Side-chain changes in a minibinder against an Enterobacteriaceae adhesin

Target adhesin, possibly a single domain: MFSKNKITIAAISALLISGTAMAQTSSGSVSATGSFNAATCSVTLPNATASFGTVTNQEVNAAKAYQKIKSVTADQGISVTDCTTPASLTVATTNFQSNGYVYPALNEATGNQQKDFALWMKVGDKGVSSYNAPIELANGTYPIELQMIKISNNYNKNHTGAWSAQYTLTATYN

Starting minibinder, 63 residues: DDDELDEDDIKDAVSEDNSTENAKYIQKKYDGVLYKNEDGDYVLVSKKYKKVMLFSKSNIESL

In silico complex, binder last:
Amino acid sequence: MFSKNKITIAAISALLISGTAMAQTSSGSVSATGSFNAATCSVTLPNATASFGTVTNQEVNAAKAYQKIKSVTADQGISVTDCTTPASLTVATTNFQSNGYVYPALNEATGNQQKDFALWMKVGDKGVSSYNAPIELANGTYPIELQMIKISNNYNKNHTGAWSAQYTLTATYN
Amino acid sequence: DDDELDEDDIKDAVSEDNSTENAKYIQKKYDGVLYKNEDGDYVLVSKKYKKVMLFSKSNIESL
């Protein structure tokens, strides 16, 4: 029994009080929670225009058959993002030929019925046609190019007037 | 279906390029001859079907 007071109980008490006040323990927890959104496959198709501007007869006459007269890039392209499989693109127009050409009509006031040139679309580096559709597009960005293709070396007509063609793009993706 | 075919225009514009397996496959599928134009694109000419078909290099390499 000690030595209750002869052994410096007051000193022990001071140590105990000091230790208790300075050595308090506290505990707590932090829960970290979060989530991942699965990336969602997304395809952006443009509302785009492409204008050849004025095409001269010299430009047309300089090209050989089945070669490019002139090309233009549409002002918007196609974007494919976060897809695990390639997107599938189809392209439609009212004037599609079975060989993938589009023959825009010239102004009938000039009297031109024309198969001198056709339009051929490329998406990225892939030509668009009924016989190689659908086109598979991996993740990336794809410019849309339209080419005027010379169909015959034998036409010497001066072309006048405006022409146009319209394309409808459809993508399927998962 | 009926693009007119002018053999003289084709001979002036293109050279034959049909050595790859994909090129041979396309020639057989469409009963034709595959040419490469000066722009580096391909022209398939089928006299049997009287069609001219355009392919990019990537079209040929893809299948």
């Amino acid at each position: 029994m000690f030595s209750k007071n002869k052994i410096t109980i007051a000193a022990i008490s001071a140590l105990l009080i000091s230790g208790t006040a300075m050595a308090q323990t506290s505990s707590g927890s932090v829960s970290a929670t979060g989530s991942f959104n699965a990336a969602t496959c997304s395809v952006t198709l443009p509302n785009a225009t492409a204008s050849f501007g004025t095409v001269t007869n010299q430009e047309v006459n300089a090209a050989k058959a089945y070669q490019k007269i002139k090309s233009v890039t549409a002002d918007q392209g196609i974007s494919v993002t976060d897809c695990t499989t390639p997107a599938s693109l189809t392209v439609a127009t009212t004037n599609f030929q079975s060989n993938g050409y589009v023959y825009p009509a010239l102004n009938e006031a000039t009297g031109n019925q024309q198969k001198d040139f056709a339009l051929w679309m490329k998406v990225g580096d892939k030509g668009v046609s009924s016989y190689n559709a659908p086109i598979e597009l991996a993740n990336g960005t794809y410019p849309i190019e339209l080419q005027m293709i010379k169909i015959s070396n034998n036409y010497n007509k001066n072309h006048t007037g405006a022409w146009s063609a319209q394309y409808t793009l459809t993508a399927t993706y998962n | 279906d009926d693009d007119e075919l002018d053999e003289d225009d084709i001979k002036d514009a293109v050279s034959e390029d049909n050595s790859t397996e994909n090129a041979k496959y396309i020639q057989k599928k469409y009963d034709g001859v595959l040419y490469k134009n000066e722009d580096g694109d391909y022209v398939l000419v089928s006299k049997k079907y009287k069609k001219v078909m355009l392919f990019s290099k990537s079209n040929i390499e893809s299948l």

The site consists mostly of target loops. The binder's first helix and the region around its Glu38 meet the target loop from Ala65 to Lys68. Its third strand lies against target Tyr66, Tyr101, Trp120 and Tyr131, and the following loop and helix reach target Asp125 to Gly127. All structures and binding outcomes here are computed by a prediction model, not measured.

1. Problem: Binder Val52 rests on target Tyr66, while binder Leu54 touches target Tyr101 and Trp120 and makes a backbone hydrogen bond to Tyr131. What follows from Val52 to Arg with Leu54 to Thr? Solution: The design is predicted to bind far more weakly than the start, with no reliable placement on the target. The third strand probably needs its hydrophobic surface against these rings, though either change could be responsible.

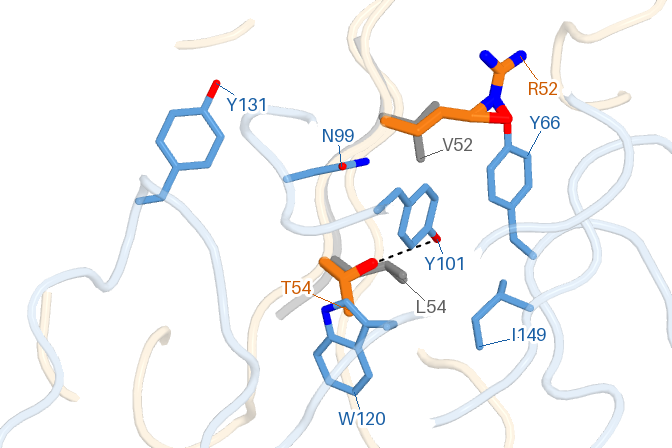
Val52 to Arg and Leu54 to Thr near target Tyr66, Tyr101 and Trp120, with old side chains gray, new ones orange and target residues blue. Throughout, dashed lines are the polar contacts of just the one model drawn; the discussion ignores those that don't recur across predictions.

2. Problem: In the binder's loops, Asp3 hydrogen-bonds to target Asn99, and Asp39 to the backbone of target Lys68. How do Asp3 to Asn and Asp39 to Thr fare? Solution: Together they are predicted to impair binding severely, leaving the new contacts uncertain. Each removes a negative charge, which may matter particularly beside the target's lysine, but their effects cannot be separated.

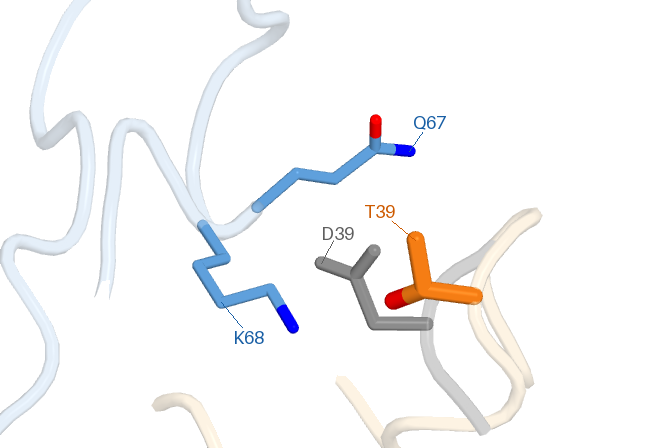
Asp39 to Thr, overlaid on the earlier pose, beside target Gln67 and Lys68.

3. Problem: Binder Val52 lies against target Tyr66. What does Val52 to Ala do alone? Solution: It is predicted to impair binding, and no dependable complex emerges. Alanine is nonpolar but probably too short to cover the ring, and it favors a strand less than branched valine does.

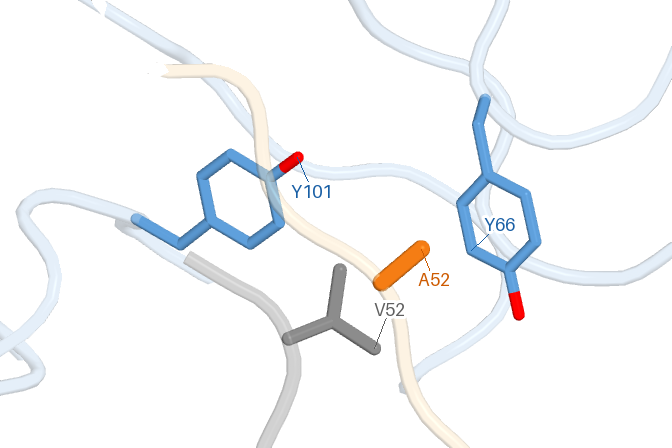
Val52 to Ala near target Tyr66 and Tyr101.

4. Problem: Ser58, in the binder's third helix, touches and hydrogen-bonds to target Asp125. What is the effect of Ser58 to Glu? Solution: Weaker binding is predicted, with the binder's position unresolved. A likely reason is that a hydroxyl able to donate a hydrogen bond to the aspartate gives way to a carboxylate that repels it.

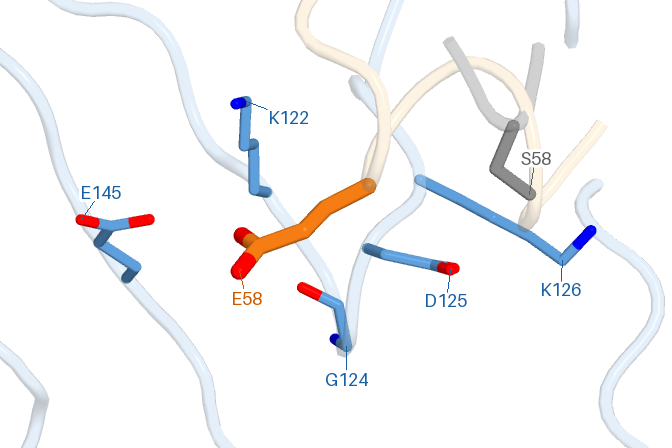
Ser58 to Glu, overlaid on the earlier pose, near target Lys122, Asp125 and Lys126.

5. Problem: Asp9, in the binder's first helix, touches target Ala65 and hydrogen-bonds to target Ser152 and Asn153. How does Asp9 to Leu compare? Solution: This design is predicted to bind more weakly and cannot be placed with confidence. Leucine branches like aspartate but has no hydrogen-bonding side chain, which probably suits this polar patch poorly.

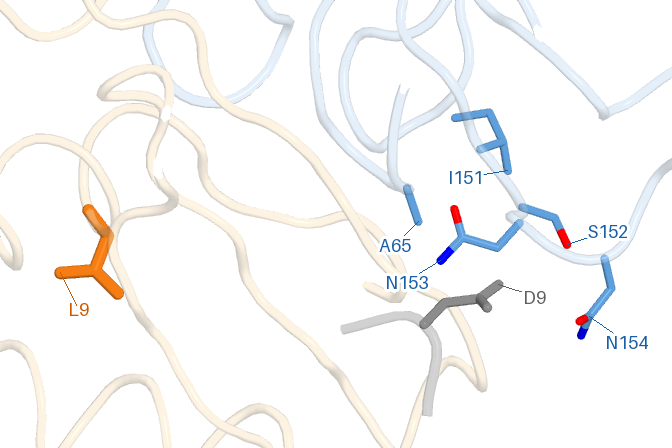
Asp9 to Leu, overlaid on the earlier pose, near target Ala65, Ser152 and Asn153.

6. Problem: Binder Asp39 hydrogen-bonds to the backbone of target Lys68, and binder Asn59 to target Asn132 and the Gly127 backbone. What comes of Asp39 to Asn with Asn59 to Leu? Solution: The pair is predicted to impair binding, and its contacts cannot be read reliably. Losing the charge at 39 or the polar amide at 59 could each account for this.

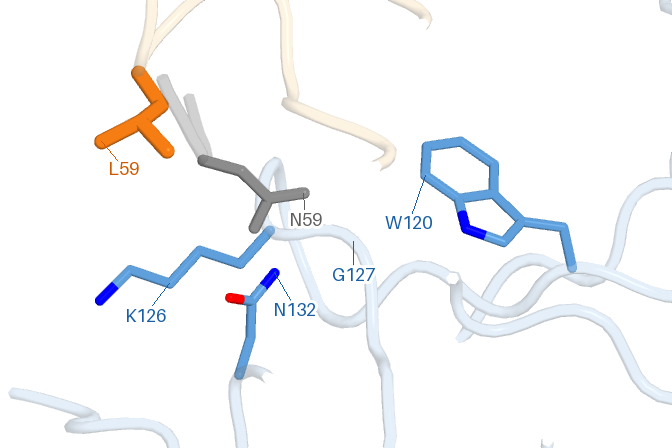
Asn59 to Leu beside target Lys126, Gly127 and Asn132.

7. Problem: Binder Asp9 sits against target Ala65, Ser152 and Asn153. What about Asp9 to Phe? Solution: Much weaker binding is predicted, without a settled arrangement. Like leucine, phenylalanine gives up the polar interactions, and its rigid bulk may also crowd the target's loops.

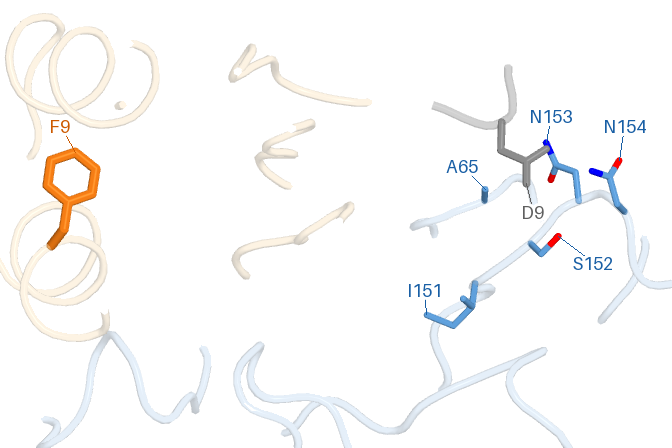
Asp9 to Phe, overlaid on the earlier pose, near target Ala65, Ser152 and Asn153.

8. Problem: Asp1, at the binder's amino terminus, has no lasting contact with the target. What does Asp1 to Asn do? Solution: It is predicted to improve binding, and this design replaces the start as the running best. Asn1 makes no steady contact either. Binder Leu5 now meets target Tyr66, while binder Asp9 loses some of its contacts. Removing a charge from the acidic terminus may let it settle differently, but the contacts do not clearly explain the gain.

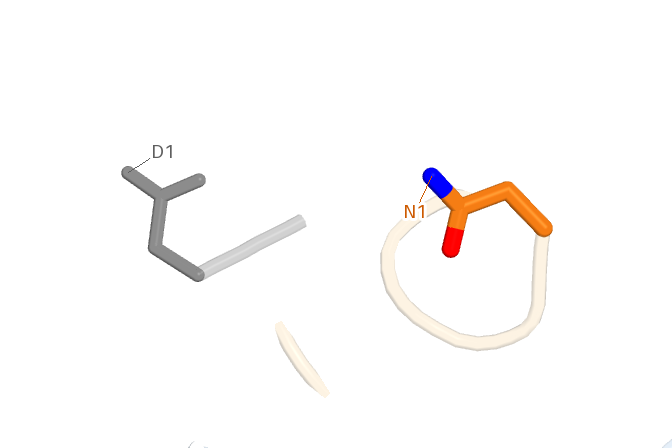
Asp1 to Asn with the binders overlaid and no target residue near enough to draw.

9. Problem: Binder Asp3 hydrogen-bonds to target Asn99. Binder Ser56, in a loop, touches target Trp120 and Lys126 and bonds to the backbone of Asp125 and Gly127. How do Asp3 to His and Ser56 to Met fare? Solution: They are predicted to impair binding greatly, and no trustworthy complex results. Methionine probably fits poorly where a small hydroxyl reaches the target's backbone, though the histidine may contribute.

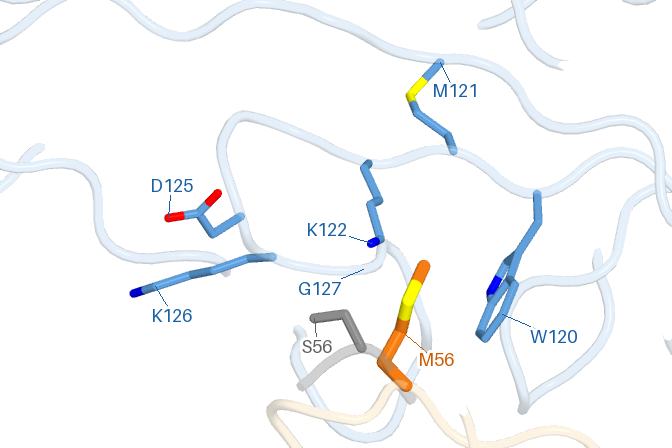
Ser56 to Met among target Trp120, Asp125, Lys126 and Gly127.

10. Problem: Asn59, in the binder's third helix, hydrogen-bonds to target Asn132 and the Gly127 backbone. What follows from Asn59 to Asp? Solution: Predicted binding is about the same, so the running best stands. Aspartate keeps those bonds and touches target Lys126, which also gains a bond from binder Ser62. Binder Glu38 and Ser56 lose some contacts, so gains and losses may cancel.

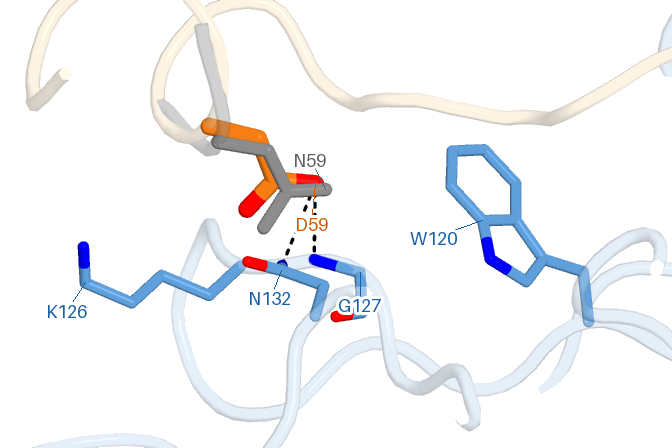
Asn59 to Asp beside target Lys126, Gly127 and Asn132.

11. Problem: In the binder's loops, Leu5 leans on target Tyr66, and Glu38 forms a salt bridge with target Lys64 and a hydrogen bond with Gln67. What do Leu5 to Tyr and Glu38 to Asp do? Solution: The design is predicted to bind more tightly, and both changes are carried forward. Tyr5 only grazes Tyr66. The shorter Asp38 loses the salt bridge but stays against Gln67, bonding through its own backbone. These contacts offer no clear explanation, and neither change can be credited alone.

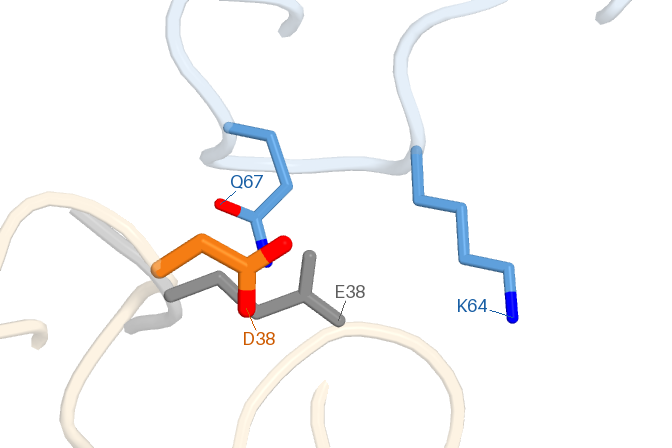
Glu38 to Asp beside target Lys64 and Gln67.

12. Problem: Binder Asn1 now brushes target Ser98, and binder Val14, in a loop, lightly touches target Ala65, Tyr66 and Gln67. What comes of Asn1 to Asp with Val14 to Met? Solution: Far weaker binding is predicted, with no reliable placement. The restored negative charge is a plausible cause, since it reverses the change in design 8, but this pair alone cannot clear the methionine.

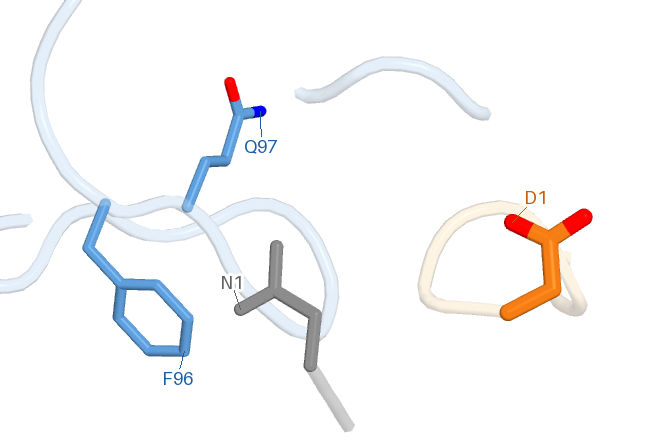
Asn1 to Asp, overlaid on the earlier pose, near target Phe96 and Gln97.

13. Problem: Binder Val14 skims target Ala65 to Gln67, while Val33, in the binder's first strand, has no persistent target contact. How does Val14 to Met fare with Val33 to Thr? Solution: The pair is predicted to improve binding and joins the running best. Met14 settles against target Tyr66, Thr33 still makes no steady contact, and binder Ser62 gains a hydrogen bond to target Lys126. Methionine's longer reach may help, though it is not tested alone. The result also points toward Asp1 as the liability in design 12.

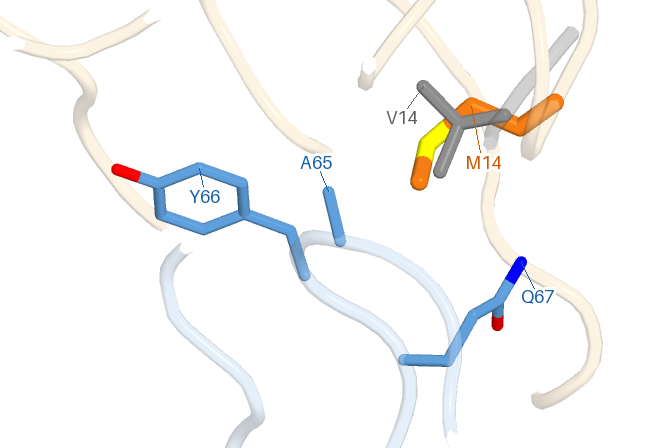
Val14 to Met beside target Ala65, Tyr66 and Gln67.

14. Problem: Binder Asp6, in a loop, has no steady partner in the running best. Binder Ala13, in the first helix, touches target Lys64 and bonds through its backbone to Gln67. What do Asp6 to Arg and Ala13 to Pro do? Solution: They are predicted to impair binding. Arg6 scarcely reaches target Ser152, and Pro13 keeps the Lys64 contact but loses the bond. Binder Asp38 also loses its bond to Gln67, and binder Asp39 its salt bridge to target Lys68. Proline may distort the helix and unsettle this region, although arginine could share the blame.

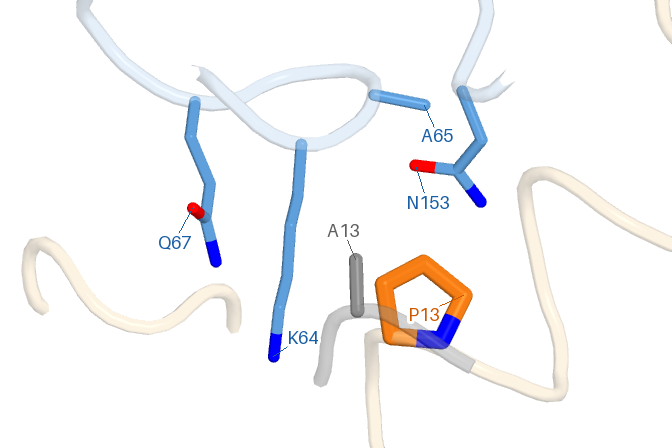
Ala13 to Pro near target Lys64, Ala65 and Gln67.

15. Problem: Ile10, in the binder's first helix, presses against target Tyr66. What is the effect of Ile10 to Lys? Solution: The design is predicted to bind much more weakly. Lys10 finds no stable target contact, and new hydrogen bonds from binder Asp9 and Leu54 do not compensate. This single change suggests that hydrophobic cover for Tyr66 is central to the interface.

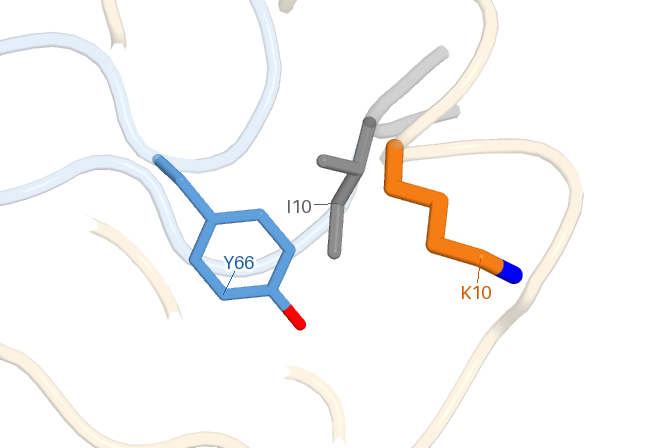
Ile10 to Lys beside target Tyr66.

16. Problem: Binder Asp38 touches target Gln67 and makes a backbone bond to it, while Met53, in the binder's third strand, lies on target Tyr131. How do Asp38 to Tyr and Met53 to Leu compare? Solution: Weaker binding is predicted. Both new residues keep their neighbors, but the backbone bond disappears and binder Asp39 no longer nestles against target Lys68. Tyrosine may displace the binder's loop, or leucine may fit Tyr131 less well.

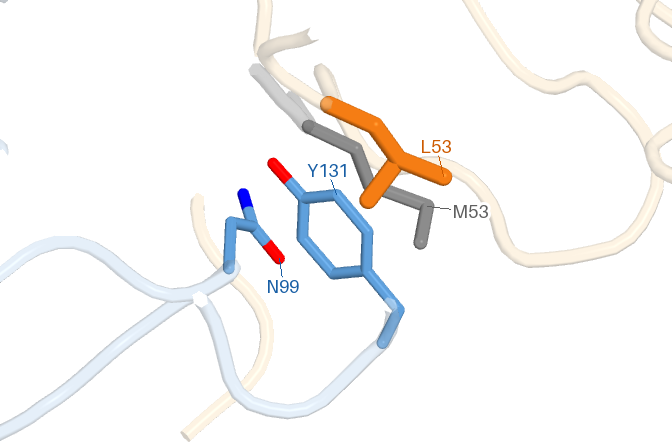
Met53 to Leu near target Asn99 and Tyr131.

17. Problem: Binder Ala13 contacts target Lys64 and Gln67. Lys51, in the binder's third strand, hydrogen-bonds to target Ser98 and touches Asn99. What follows from Ala13 to Asn with Lys51 to Ala? Solution: Predicted binding is essentially unchanged, and neither change is kept. Asn13 adds hydrogen bonds to target Gln67 and the Ala65 backbone, while Ala51 loses the Ser98 bond and binder Ser62 its bond to target Lys126. The effects may offset each other.

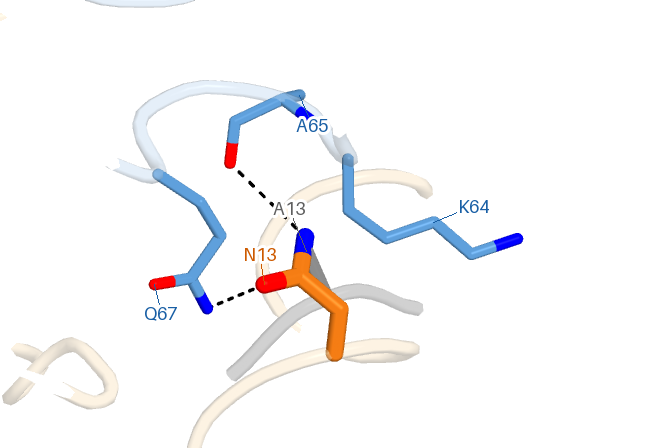
Ala13 to Asn beside target Lys64, Ala65 and Gln67.

18. Problem: Binder Val52 touches target Tyr66 and makes a backbone bond to Asn99, while binder Ser56 tucks against target Trp120 and the Asp125 to Gly127 loop. What do Val52 to Lys and Ser56 to Trp do? Solution: They are predicted to impair binding severely, leaving no dependable picture of the contacts. Charge beside Tyr66 and bulk against the loop are both plausible causes, echoing designs 1 and 9.

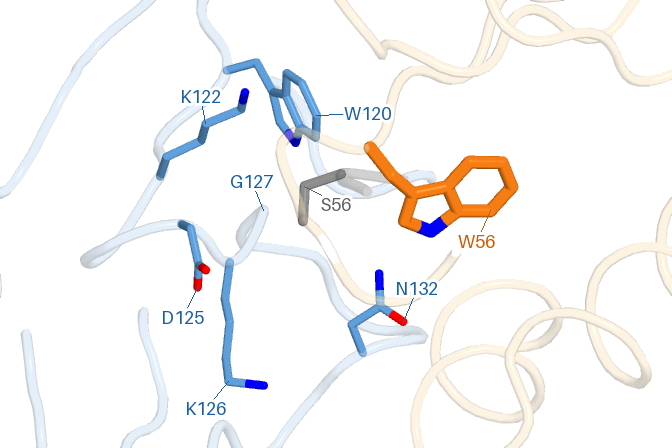
Ser56 to Trp, overlaid on the earlier pose, near target Trp120, Asp125 and Gly127.

The best overall is design 13, predicted to bind far more tightly than the start. It carries Asp1 to Asn, Leu5 to Tyr, Val14 to Met, Val33 to Thr and Glu38 to Asp, and its interface is modelled with confidence.

Final sequence: NDDEYDEDDIKDAMSEDNSTENAKYIQKKYDGTLYKNDDGDYVLVSKKYKKVMLFSKSNIESL

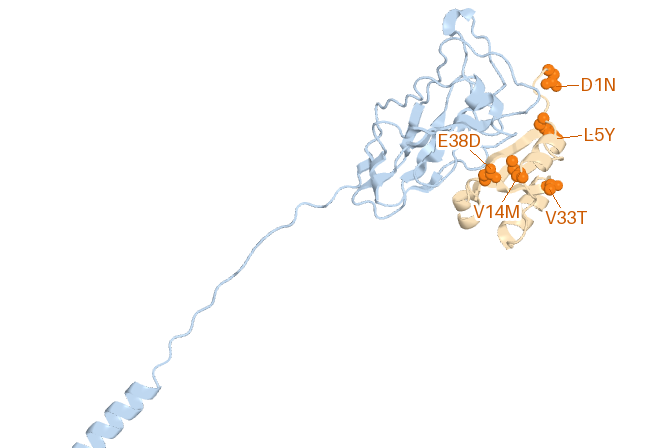
The whole final complex, with the target pale blue, the binder pale orange and side chains that differ from the start as orange spheres.

The predictions favor a binder that covers the target's aromatic rings with hydrophobic side chains. Binder Ile10, Met14, Val43 and Val52 gather around target Tyr66, binder Leu54 meets target Tyr101 and Trp120, and binder Met53 and Phe55 meet target Tyr131.

Around that core they favor compact polar residues: binder Ser56, Ser58 and Asn or Asp at 59 along target Asp125 to Gly127, binder Asp9 by target Asn153, and binder Asp38 by target Gln67. Binder Asp39 and Asp41 pair with target Lys68 and Lys122, and neutral Asn is preferred to Asp at binder position 1.

On the evidence of single changes, the binder should avoid lysine at 10, alanine at 52, glutamate at 58 and large hydrophobic residues at 9. Paired changes argue, less firmly, against positive charge at 52, bulk at 56, proline at 13 and loss of the aspartates at 3 and 39.